# Mutation trials on a nanobody against a DUF1579 domain-containing protein

Target, DUF1579 domain-containing protein: MTDQTAPPMPKPTAEHRLLKDHAGTWKVACKFYMEPGQPPMETNATEKIEMIGEFWTVSRYETSMMGAPFIGAATLGFEPHSGKFVSTWIDSMMPVLCQLSGKQKGDTLTLEGEFFSCMTNSVLKHRTTEKHISKNERIFEMFCVMPDGKELKMMTNHYKRA

Starting nanobody, numbered sequentially rather than by an antibody scheme: QVQLQESGGGLVQAGGSLRLSCAASGSINSSNIVGWYRQAPGKQRELVAHSITEDITNYADSVKGRFTISRDNAKNTVYLQMNSLKPEDTAVYYCNALYSLPGGALRAYWGQGTQVTVSS

The predicted pose of the binder on its target:
């Protein structure tokens, strides 16, 4: 009697296949809501997104913030065991690893995570949304939940494929 | 929470000099973007100078060569040295600190302002 099994190689899910729509080069119109009740500061960025295999995107985001270079990097994936999309963000100005997770409903991916914010010198809950308009257009927004429970919009990024 | 307090404003004759100080209640480090804005009556607030890092500064064209921004991170203080003052420099001057936030966001903090009046 022989008992020989090998675990199957993981295969991409429908959620993984949707990540391919992110790949490419994007022009980003950025709005930063730095003060409640005031118009946002606007700038432009470029984001280049690549697939790592069939399960992950990795991106490099570049802009200028008030004359200084800014570089960010993100990952996005889907973990079938939890049924959640997962994402990370790091950048050249903040030594904080942002980790977020969440679900897609219709055309909108909503992620949440808790990480340190110098705004309050404490860990705050953050929420992001990414609405897919088409393969060539999407809108990203980020919100922060203050200790009193009120949600502040922090930024909006409007992506158009280059 | 960062609180900013300006000082050093006042009345000065044209051609004179003035040094503004901005004391921060929280830590200022090399990653914070600090600066000075001004607002004359009936006008929009305009940028005067930014200190992006200890080594990188930007100035409005109208003040370049006359004004110098500096910072002392050990004292949590930002300065604006204003030389060769002109009546058109008359304004309320505001200290500003821009904090980078996680996720690539920004938050602005402002002082209450200090009046600078330049007489001819």
């Amino acid at each position: 009697m022989t008992d020989q099994t090998a675990p199957p190689m993981p295969k991409p899910t429908a959620e993984h296949r949707l990540l391919k729509d992110h790949a490419g080069t994007w022009k980003v119109a950025c709005k930063f809501y730095m003060e409640p009740g005031q118009p946002p500061m606007e700038t432009n960025a470029t984001e280049k997104i690549e697939m790592i295999g069939e399960f992950w995107t990795v991106s490099r985001y570049e802009t200028s913030m008030m004359g200084a270079p800014f570089i960010g990097a993100a990952t996005l994936g889907f973990e079938p065991h939890s049924g959640k999309f997962v994402s990370t963000w790091i950048d050249s100005m903040m030594p904080v690893l942002c980790q977020l997770s969440g679900k897609q409903k219709g055309d909108t991916l909503t992620l949440e995570g808790e990480f340190f914010s110098c705004m309050t010198n404490s860990v705050l809950k953050h929420r992001t949304t990414e609405k897919h308009i088409s393969k060539n257009e999407r809108i990203f927004e980020m919100f922060c939940v203050m200790p009193d429970g009120k949600e502040l919009k922090m930024m909006t990024n409007h992506y158009k494929r280059a | 929470q960062v609180q900013l307090q300006e000082s050093g404003g006042g009345l000065v004759q044209a051609g004179g000099s003035l040094r503004l100080s901005c004391a921060a209640s929280g830590s200022i480090n090399s990653s914070n973007i600090v600066g000075w804005y001004r607002q004359a009556p009936g006008k929009q607030r305009e940028l005067v100078a930014h200190s992006i890092t200890e080594d990188i500064t930007n100035y409005a064209d109208s003040v370049k060569g006359r004004f110098t921004i500096s910072r002392d991170n050990a004292k949590n203080t930002v300065y604006l040295q204003m030389n060769s003052l002109k009546p058109e420099d008359t304004a309320v001057y505001y200290c500003n600190a821009l904090y980078s936030l996680p996720g690539g966001a920004l938050r602005a903090y402002w002082g209450q302002g200090t009046q600078v009046t330049v007489s001819s």

All structures and binding changes here are a computational model's predictions, not experimental observations.

## Trial 1

The p.Tyr99Arg/p.Gly103Ser/p.Arg107Thr variant of the binder is predicted to lose much of its affinity. In the starting CDR3, Tyr99 has no stable partner, Gly103 grazes a largely hydrophobic pocket around target Trp89, and Arg107 rests on target Pro36 and Met119. The variant cannot be placed reliably on the target, so contacts do not reveal which mutation matters. The starting design stays.

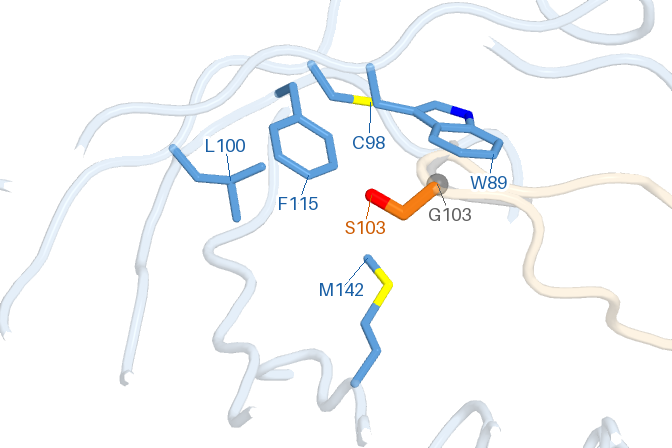
Binder p.Gly103Ser, with the old residue in gray, the new in orange, and target residues including Trp89, Cys98 and Met142 in blue. Dashes in these pictures mark polar contacts in a single prediction; only those that persist from model to model count as bonds in the text.

## Trial 2

Predicted effect on affinity, p.Leu98Tyr/p.Gly103Tyr: beneficial. Binder Tyr98 touches target Met34 and Met66, as leucine does. Binder Tyr103 reaches target Trp89, Cys98, Phe140, Met142 and Met155, and its backbone hydrogen-bonds to target Asp91. Filling this aromatic, sulfur-rich pocket with a ring plausibly helps, although the mutations are not tested separately. Both are carried forward.

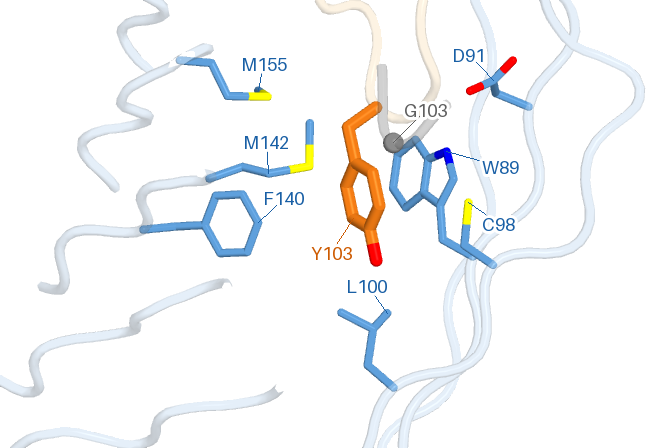
Binder p.Gly103Tyr with target Trp89, Asp91, Phe140 and Met142.

## Trial 3

Built from the best design so far, the p.Leu101Val/p.Pro102Ser/p.Leu106Phe variant is predicted to be the stronger binder. Binder Val101 retains target Met119 and adds a backbone-to-backbone hydrogen bond with target Cys118. Binder Ser102 trades proline's contacts with target Val96, Cys98 and Phe115 for target Ser117 and a hydrogen bond to His126.

Binder Phe106 keeps target Met34 and Met65, exchanging Met41 and Met66 for Phe32, Phe70 and Met93. The new hydrogen bonds and aromatic packing may together outweigh the loss of binder Tyr103's bond to target Asp91. All three mutations are kept.

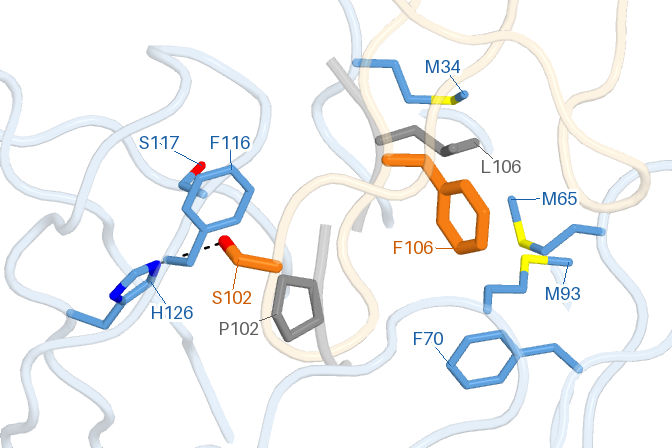
Binder p.Leu106Phe/p.Pro102Ser with target Met34, Phe70, Ser117 and His126.

## Trial 4

Versus the best design so far, the p.Tyr103Gly/p.Arg107Pro variant is expected to be a far weaker binder. Glycine removes the ring that sits among target Trp89, Phe115 and Phe140, while proline replaces an arginine spanning target Met34, Met119 and Met154. No dependable bound structure emerges, so an emptied pocket and a constrained loop are only possible explanations. Neither mutation is kept.

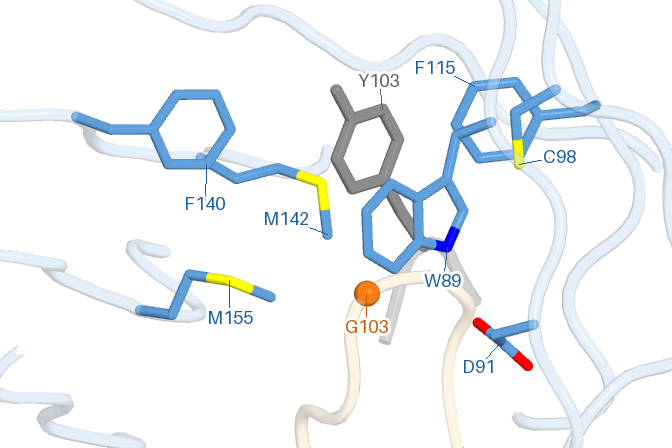
Binder p.Tyr103Gly with target Trp89, Phe115, Phe140 and Met142.

## Trial 5

The binder bearing p.Tyr98Leu/p.Tyr109Phe is modelled to engage the target less tightly than the best design so far does. Binder Leu98 holds target Met34 but no longer reaches Met66, and binder Phe109 loses tyrosine's faint touch on target Met119. Each mutation removes a hydroxyl, but these small contact changes do not clearly explain the decline. Both are dropped.

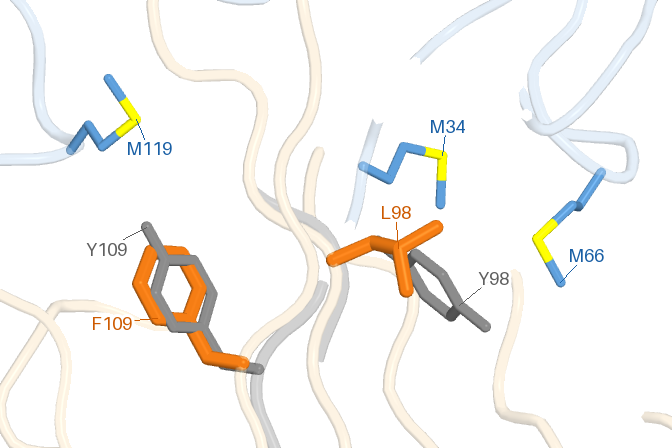
Binder p.Tyr98Leu/p.Tyr109Phe with target Met34, Met66 and Met119.

## Trial 6

The p.Ile52Ala/p.Tyr98Ile variant gains predicted affinity. In CDR2, Ala52 meets target Gly67 and Ala68, whereas isoleucine meets only Ala68. Binder His50 gains a hydrogen bond to the backbone of target Met66, and binder Thr53 settles against target Ala68. A smaller side chain may let CDR2 approach this target loop more closely.

Binder Ile98 keeps target Met34 and loses Met66, just as leucine does in trial 5, so that contact alone cannot account for both outcomes. Both mutations are carried forward.

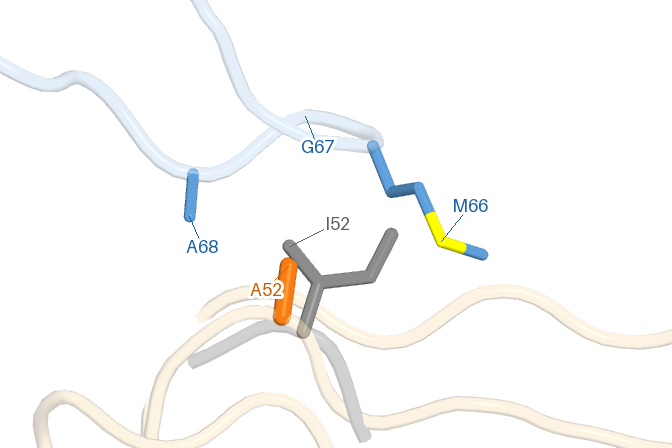
Binder p.Ile52Ala with target Met66, Gly67 and Ala68.

## Trial 7

Computed effect on affinity, p.His50Phe/p.Tyr103Val: detrimental. Binder Phe50 still lies against target Met66 but cannot make histidine's hydrogen bond. Binder Val103 retains target Trp89, Cys98 and Phe115 and picks up Met94 and Val96, yet loses several others, including Phe140 and Met142. The missing bond, the shorter reach or both may be responsible. The trial 6 design stays.

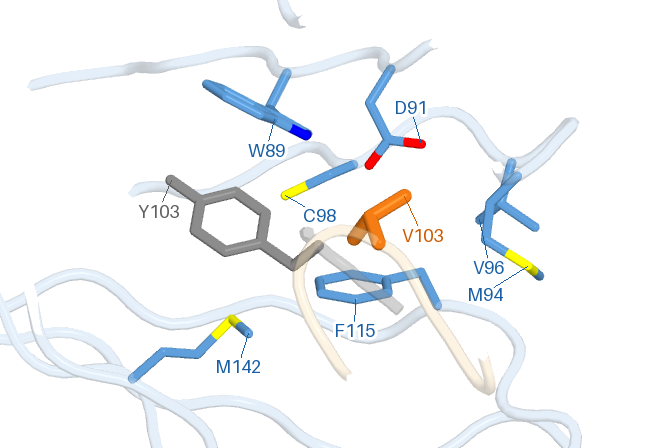
Binder p.Tyr103Val with target Trp89, Met94, Val96 and Phe115.

## Trial 8

The p.Gly104Leu/p.Ala105Leu/p.Arg107Gln variant, made from the best design so far, is computed to be the weaker binder. Binder Leu104 presses on target Tyr61, Phe70, Trp89 and Met155, where glycine makes only glancing contacts. Binder Leu105 adds target Met142 and Cys144 to Met154. However, binder Gln107 retains only target Met119, and binder Tyr103 loses target Thr128, Phe140 and Met155. The leucines may crowd the tyrosine out of position. The variant is set aside.

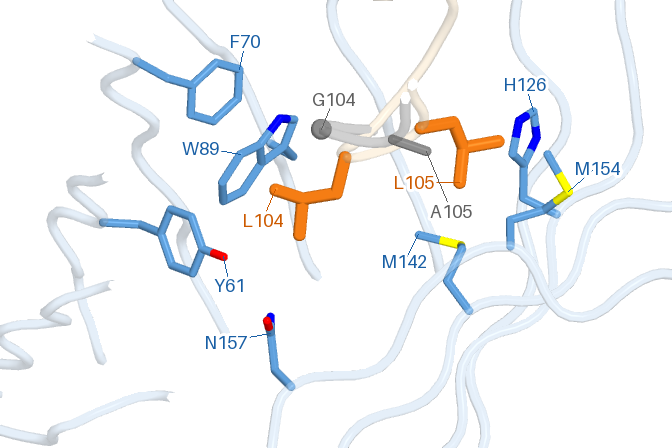
Binder p.Gly104Leu/p.Ala105Leu with target Tyr61, Phe70, Trp89 and Met154.

## Trial 9

Against the best design so far, p.Ala52Val/p.Ser102Asp is predicted to bind much more weakly. Binder Val52 loses target Gly67. Binder Asp102 keeps serine's hydrogen bond to target His126 and adds one to Ser117, while binder Ile98 and Phe106 both leave target Met34. The cost of stripping water from a carboxylate beside target Phe115 could outweigh the extra bond, though the contacts do not establish this. Neither mutation is retained.

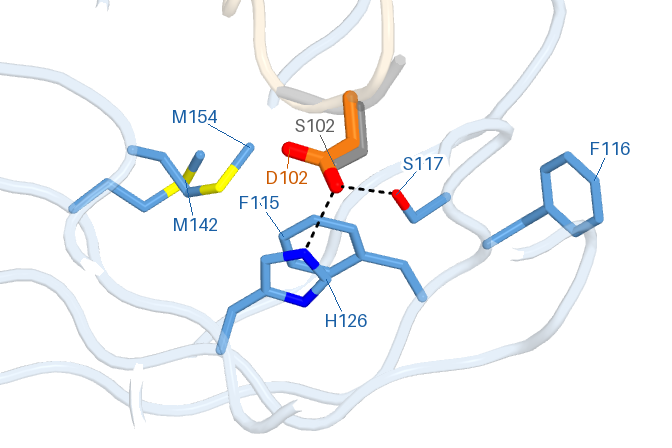
Binder p.Ser102Asp with target Phe115, Ser117 and His126.

## Trial 10

With p.Ser100Arg/p.Tyr103Gln, the binder is expected to hold the target far less tightly than the best design so far does. Binder Arg100 keeps target Met93 and adds Met94 and a salt bridge to Asp91. Of tyrosine's partners, binder Gln103 retains only target Trp89 and Met142. A polar amide probably suits this pocket poorly, and the salt bridge does not rescue the pair. Both are discarded.

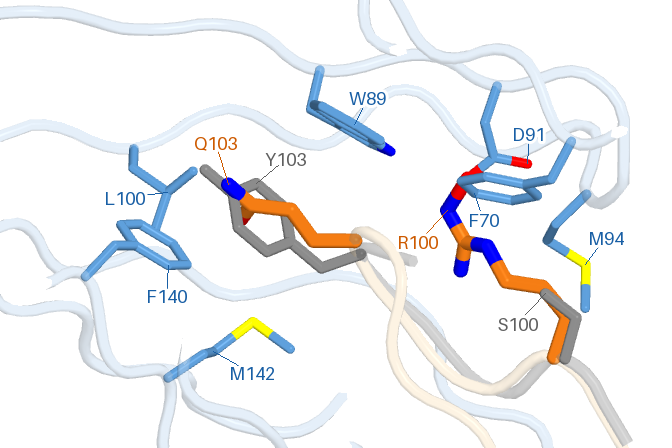
Binder p.Tyr103Gln/p.Ser100Arg with target Trp89, Asp91, Met94 and Met142.

## Trial 11

The p.Ile33Asn/p.Ser100Gly/p.Ser102Arg variant suffers a large loss of predicted affinity. Beforehand, binder Ile33 touches target Met65 and Ala68, binder Ser100 touches target Met93, and binder Ser102 hydrogen-bonds to target His126. The variant's placement is too uncertain to assign new contacts. Lost hydrophobic packing, a looser loop and a bulky charge could each contribute. The trial 6 design remains.

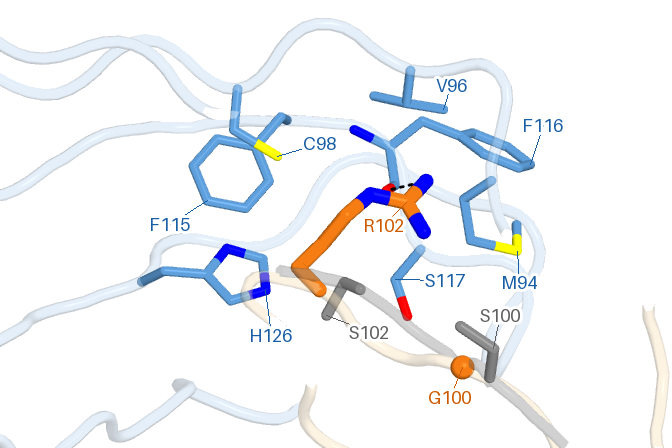
Binder p.Ser102Arg/p.Ser100Gly with target Met94, Phe115, Ser117 and His126.

## Trial 12

Modelled effect on affinity, p.Val101Leu/p.Arg107Phe: detrimental. Binder Leu101 keeps target Met119 but loses valine's packing and backbone hydrogen bond with target Cys118. Binder Phe107 covers target Met34, Pro36 and Met119 but, unlike arginine, misses Met154. Beta-branched valine may better support the extended backbone needed for that hydrogen bond. Both mutations are dropped.

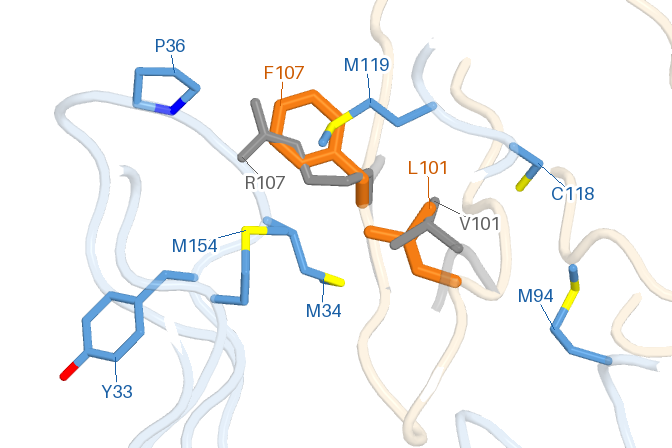
Binder p.Arg107Phe/p.Val101Leu with target Met34, Pro36, Cys118 and Met119.

## Trial 13

Derived from the best design so far, the p.Thr53Ser/p.Ser100Thr/p.Ala105Glu variant is predicted to be a far weaker binder. Binder Ser53 loses target Ala68, while binder Thr100 adds target Met94 to Met93. Binder Glu105 hydrogen-bonds to target His126 but lies among Met142, Met154 and Met155, where alanine touches only Met154. A charge surrounded by methionines may cost more than the bond returns. None is carried forward.

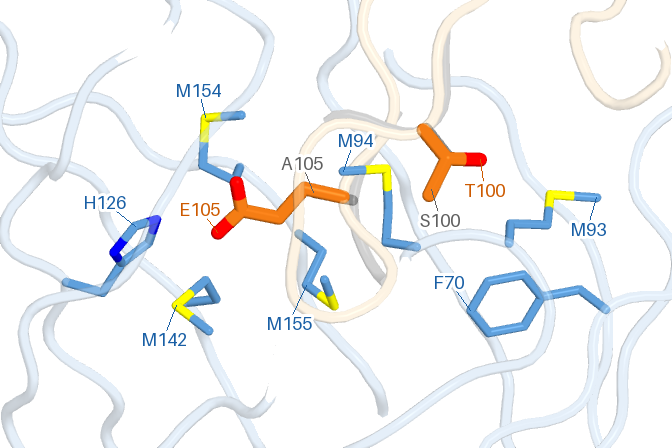
Binder p.Ala105Glu/p.Ser100Thr with target Met93, Met94, His126 and Met154.

## Trial 14

Relative to the best design so far, the p.Tyr99Met/p.Tyr103Glu/p.Arg107Tyr variant is expected to be the weaker binder. Binder Met99 firms up a marginal contact with target Cys118, and binder Tyr107 preserves arginine's partners. Binder Glu103 keeps only target Trp89, Phe140 and Met142, and binder Val101 loses its bond to target Cys118. Charge in the hydrophobic pocket is a plausible liability, even with a new salt bridge from binder Arg45 to target Glu35. The variant is not kept.

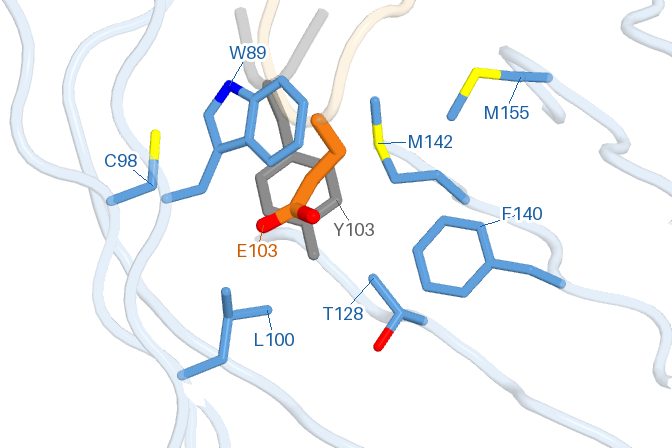
Binder p.Tyr103Glu with target Trp89, Phe140, Met142 and Met155.

## Trial 15

The binder bearing p.Thr53Ser/p.Val101Leu is computed to engage the target less tightly than the best design so far does. Lacking threonine's methyl group, binder Ser53 again loses target Ala68. Binder Leu101 again retains target Met119 without the Cys118 hydrogen bond. These losses echo trials 12 and 13 and suggest that beta-branching is useful at these positions, though neither mutation is isolated. Both are set aside.

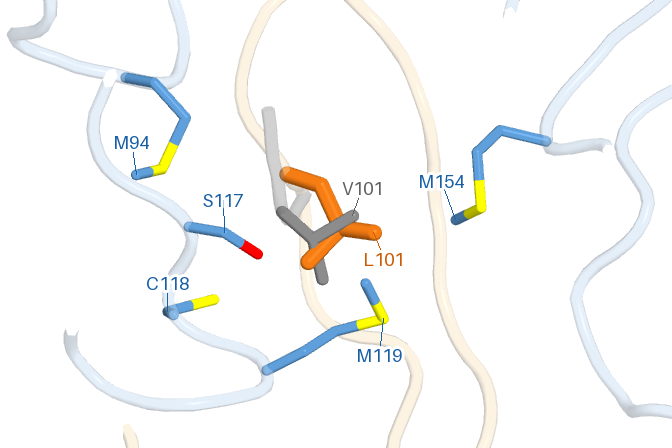
Binder p.Val101Leu with target Ser117, Cys118 and Met119.

## Trial 16

The p.Tyr103Glu/p.Phe106Leu/p.Tyr109Ile variant is predicted to lose a great deal of affinity. Binder Glu103 retains only target Trp89 and Phe140, binder Leu106 loses target Phe70, and binder Ile109 no longer brushes target Met119. Binder Ile33, Ala52 and Thr53 also shed contacts with target Gly67 or Ala68. Removing both central rings while introducing a charge probably undermines the hydrophobic core of the interface. The trial 6 design stays.

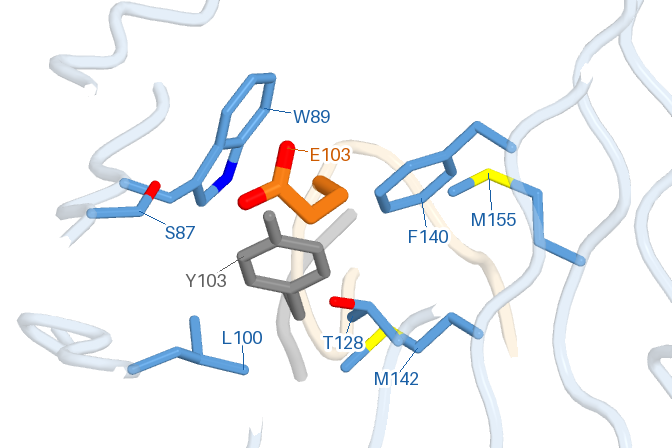
Binder p.Tyr103Glu with target Ser87, Trp89, Thr128 and Phe140.

## Trial 17

Effect on affinity, p.Tyr99Ile/p.Arg107Tyr: little or none expected. Binder Ile99 only grazes target Cys118, as tyrosine does. Binder Tyr107 matches arginine's contacts with target Met34, Pro36, Met119 and Met154, which suggests that reach and packing matter more here than positive charge. Neither mutation is adopted.

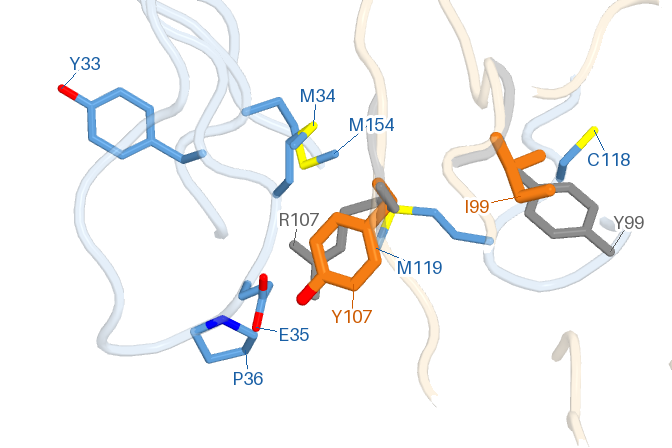
Binder p.Arg107Tyr/p.Tyr99Ile with target Met34, Pro36, Cys118 and Met119.

## Final design

The best design overall comes from trial 6 and carries p.Ile52Ala/p.Leu98Ile/p.Leu101Val/p.Pro102Ser/p.Gly103Tyr/p.Leu106Phe relative to the start. It is predicted to bind far more strongly than the starting nanobody, and its interface is modelled with confidence.

Final sequence: QVQLQESGGGLVQAGGSLRLSCAASGSINSSNIVGWYRQAPGKQRELVAHSATEDITNYADSVKGRFTISRDNAKNTVYLQMNSLKPEDTAVYYCNAIYSVSYGAFRAYWGQGTQVTVSS

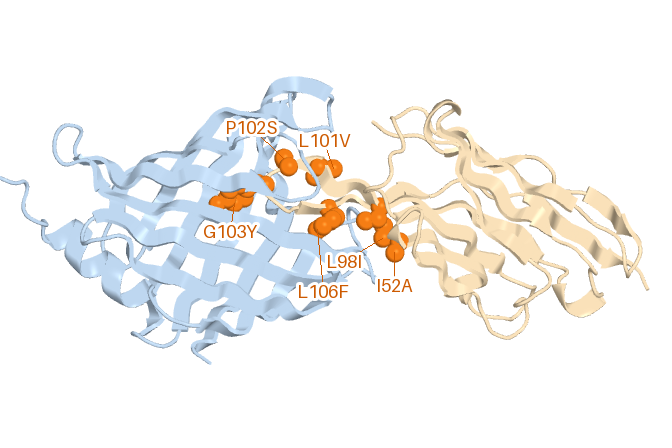
The whole final complex, with the target in pale blue, the binder in pale orange, and side chains that differ from the start as orange spheres.

## What this target wants from a binder

The predictions favor a CDR3 that sets aromatic rings into the target's methionine-rich, aromatic surface. Every trial combines mutations, so preferences at individual positions are inferences. Binder Tyr103 fills the pocket around target Trp89, Phe115 and Phe140, and binder Phe106 sits among target Phe32, Met34, Met65, Phe70 and Met93.

Around these rings, the predictions favor compact residues and uncharged hydrogen bonds: binder Val101 pairs with the backbone of target Cys118, binder Ser102 bonds to target His126, and binder positions 100, 104 and 105 stay small. In CDR2, hydrogen-bonding His50, small Ala52 and branched Thr53 fit against target Met66 to Ala68. Binder Ile98 and the Ala108 backbone hold target Met34, while binder Trp110 bonds to target Glu35. Binder position 107 appears to accept arginine or tyrosine, and position 99 tyrosine or isoleucine.

The predictions disfavor variants with a small, amide or acidic residue at binder position 103, added bulk at 104 and 105, leucine at 101, or charge at 100, 102 or 105. An extra salt bridge or hydrogen bond does not appear to compensate for disturbed hydrophobic packing.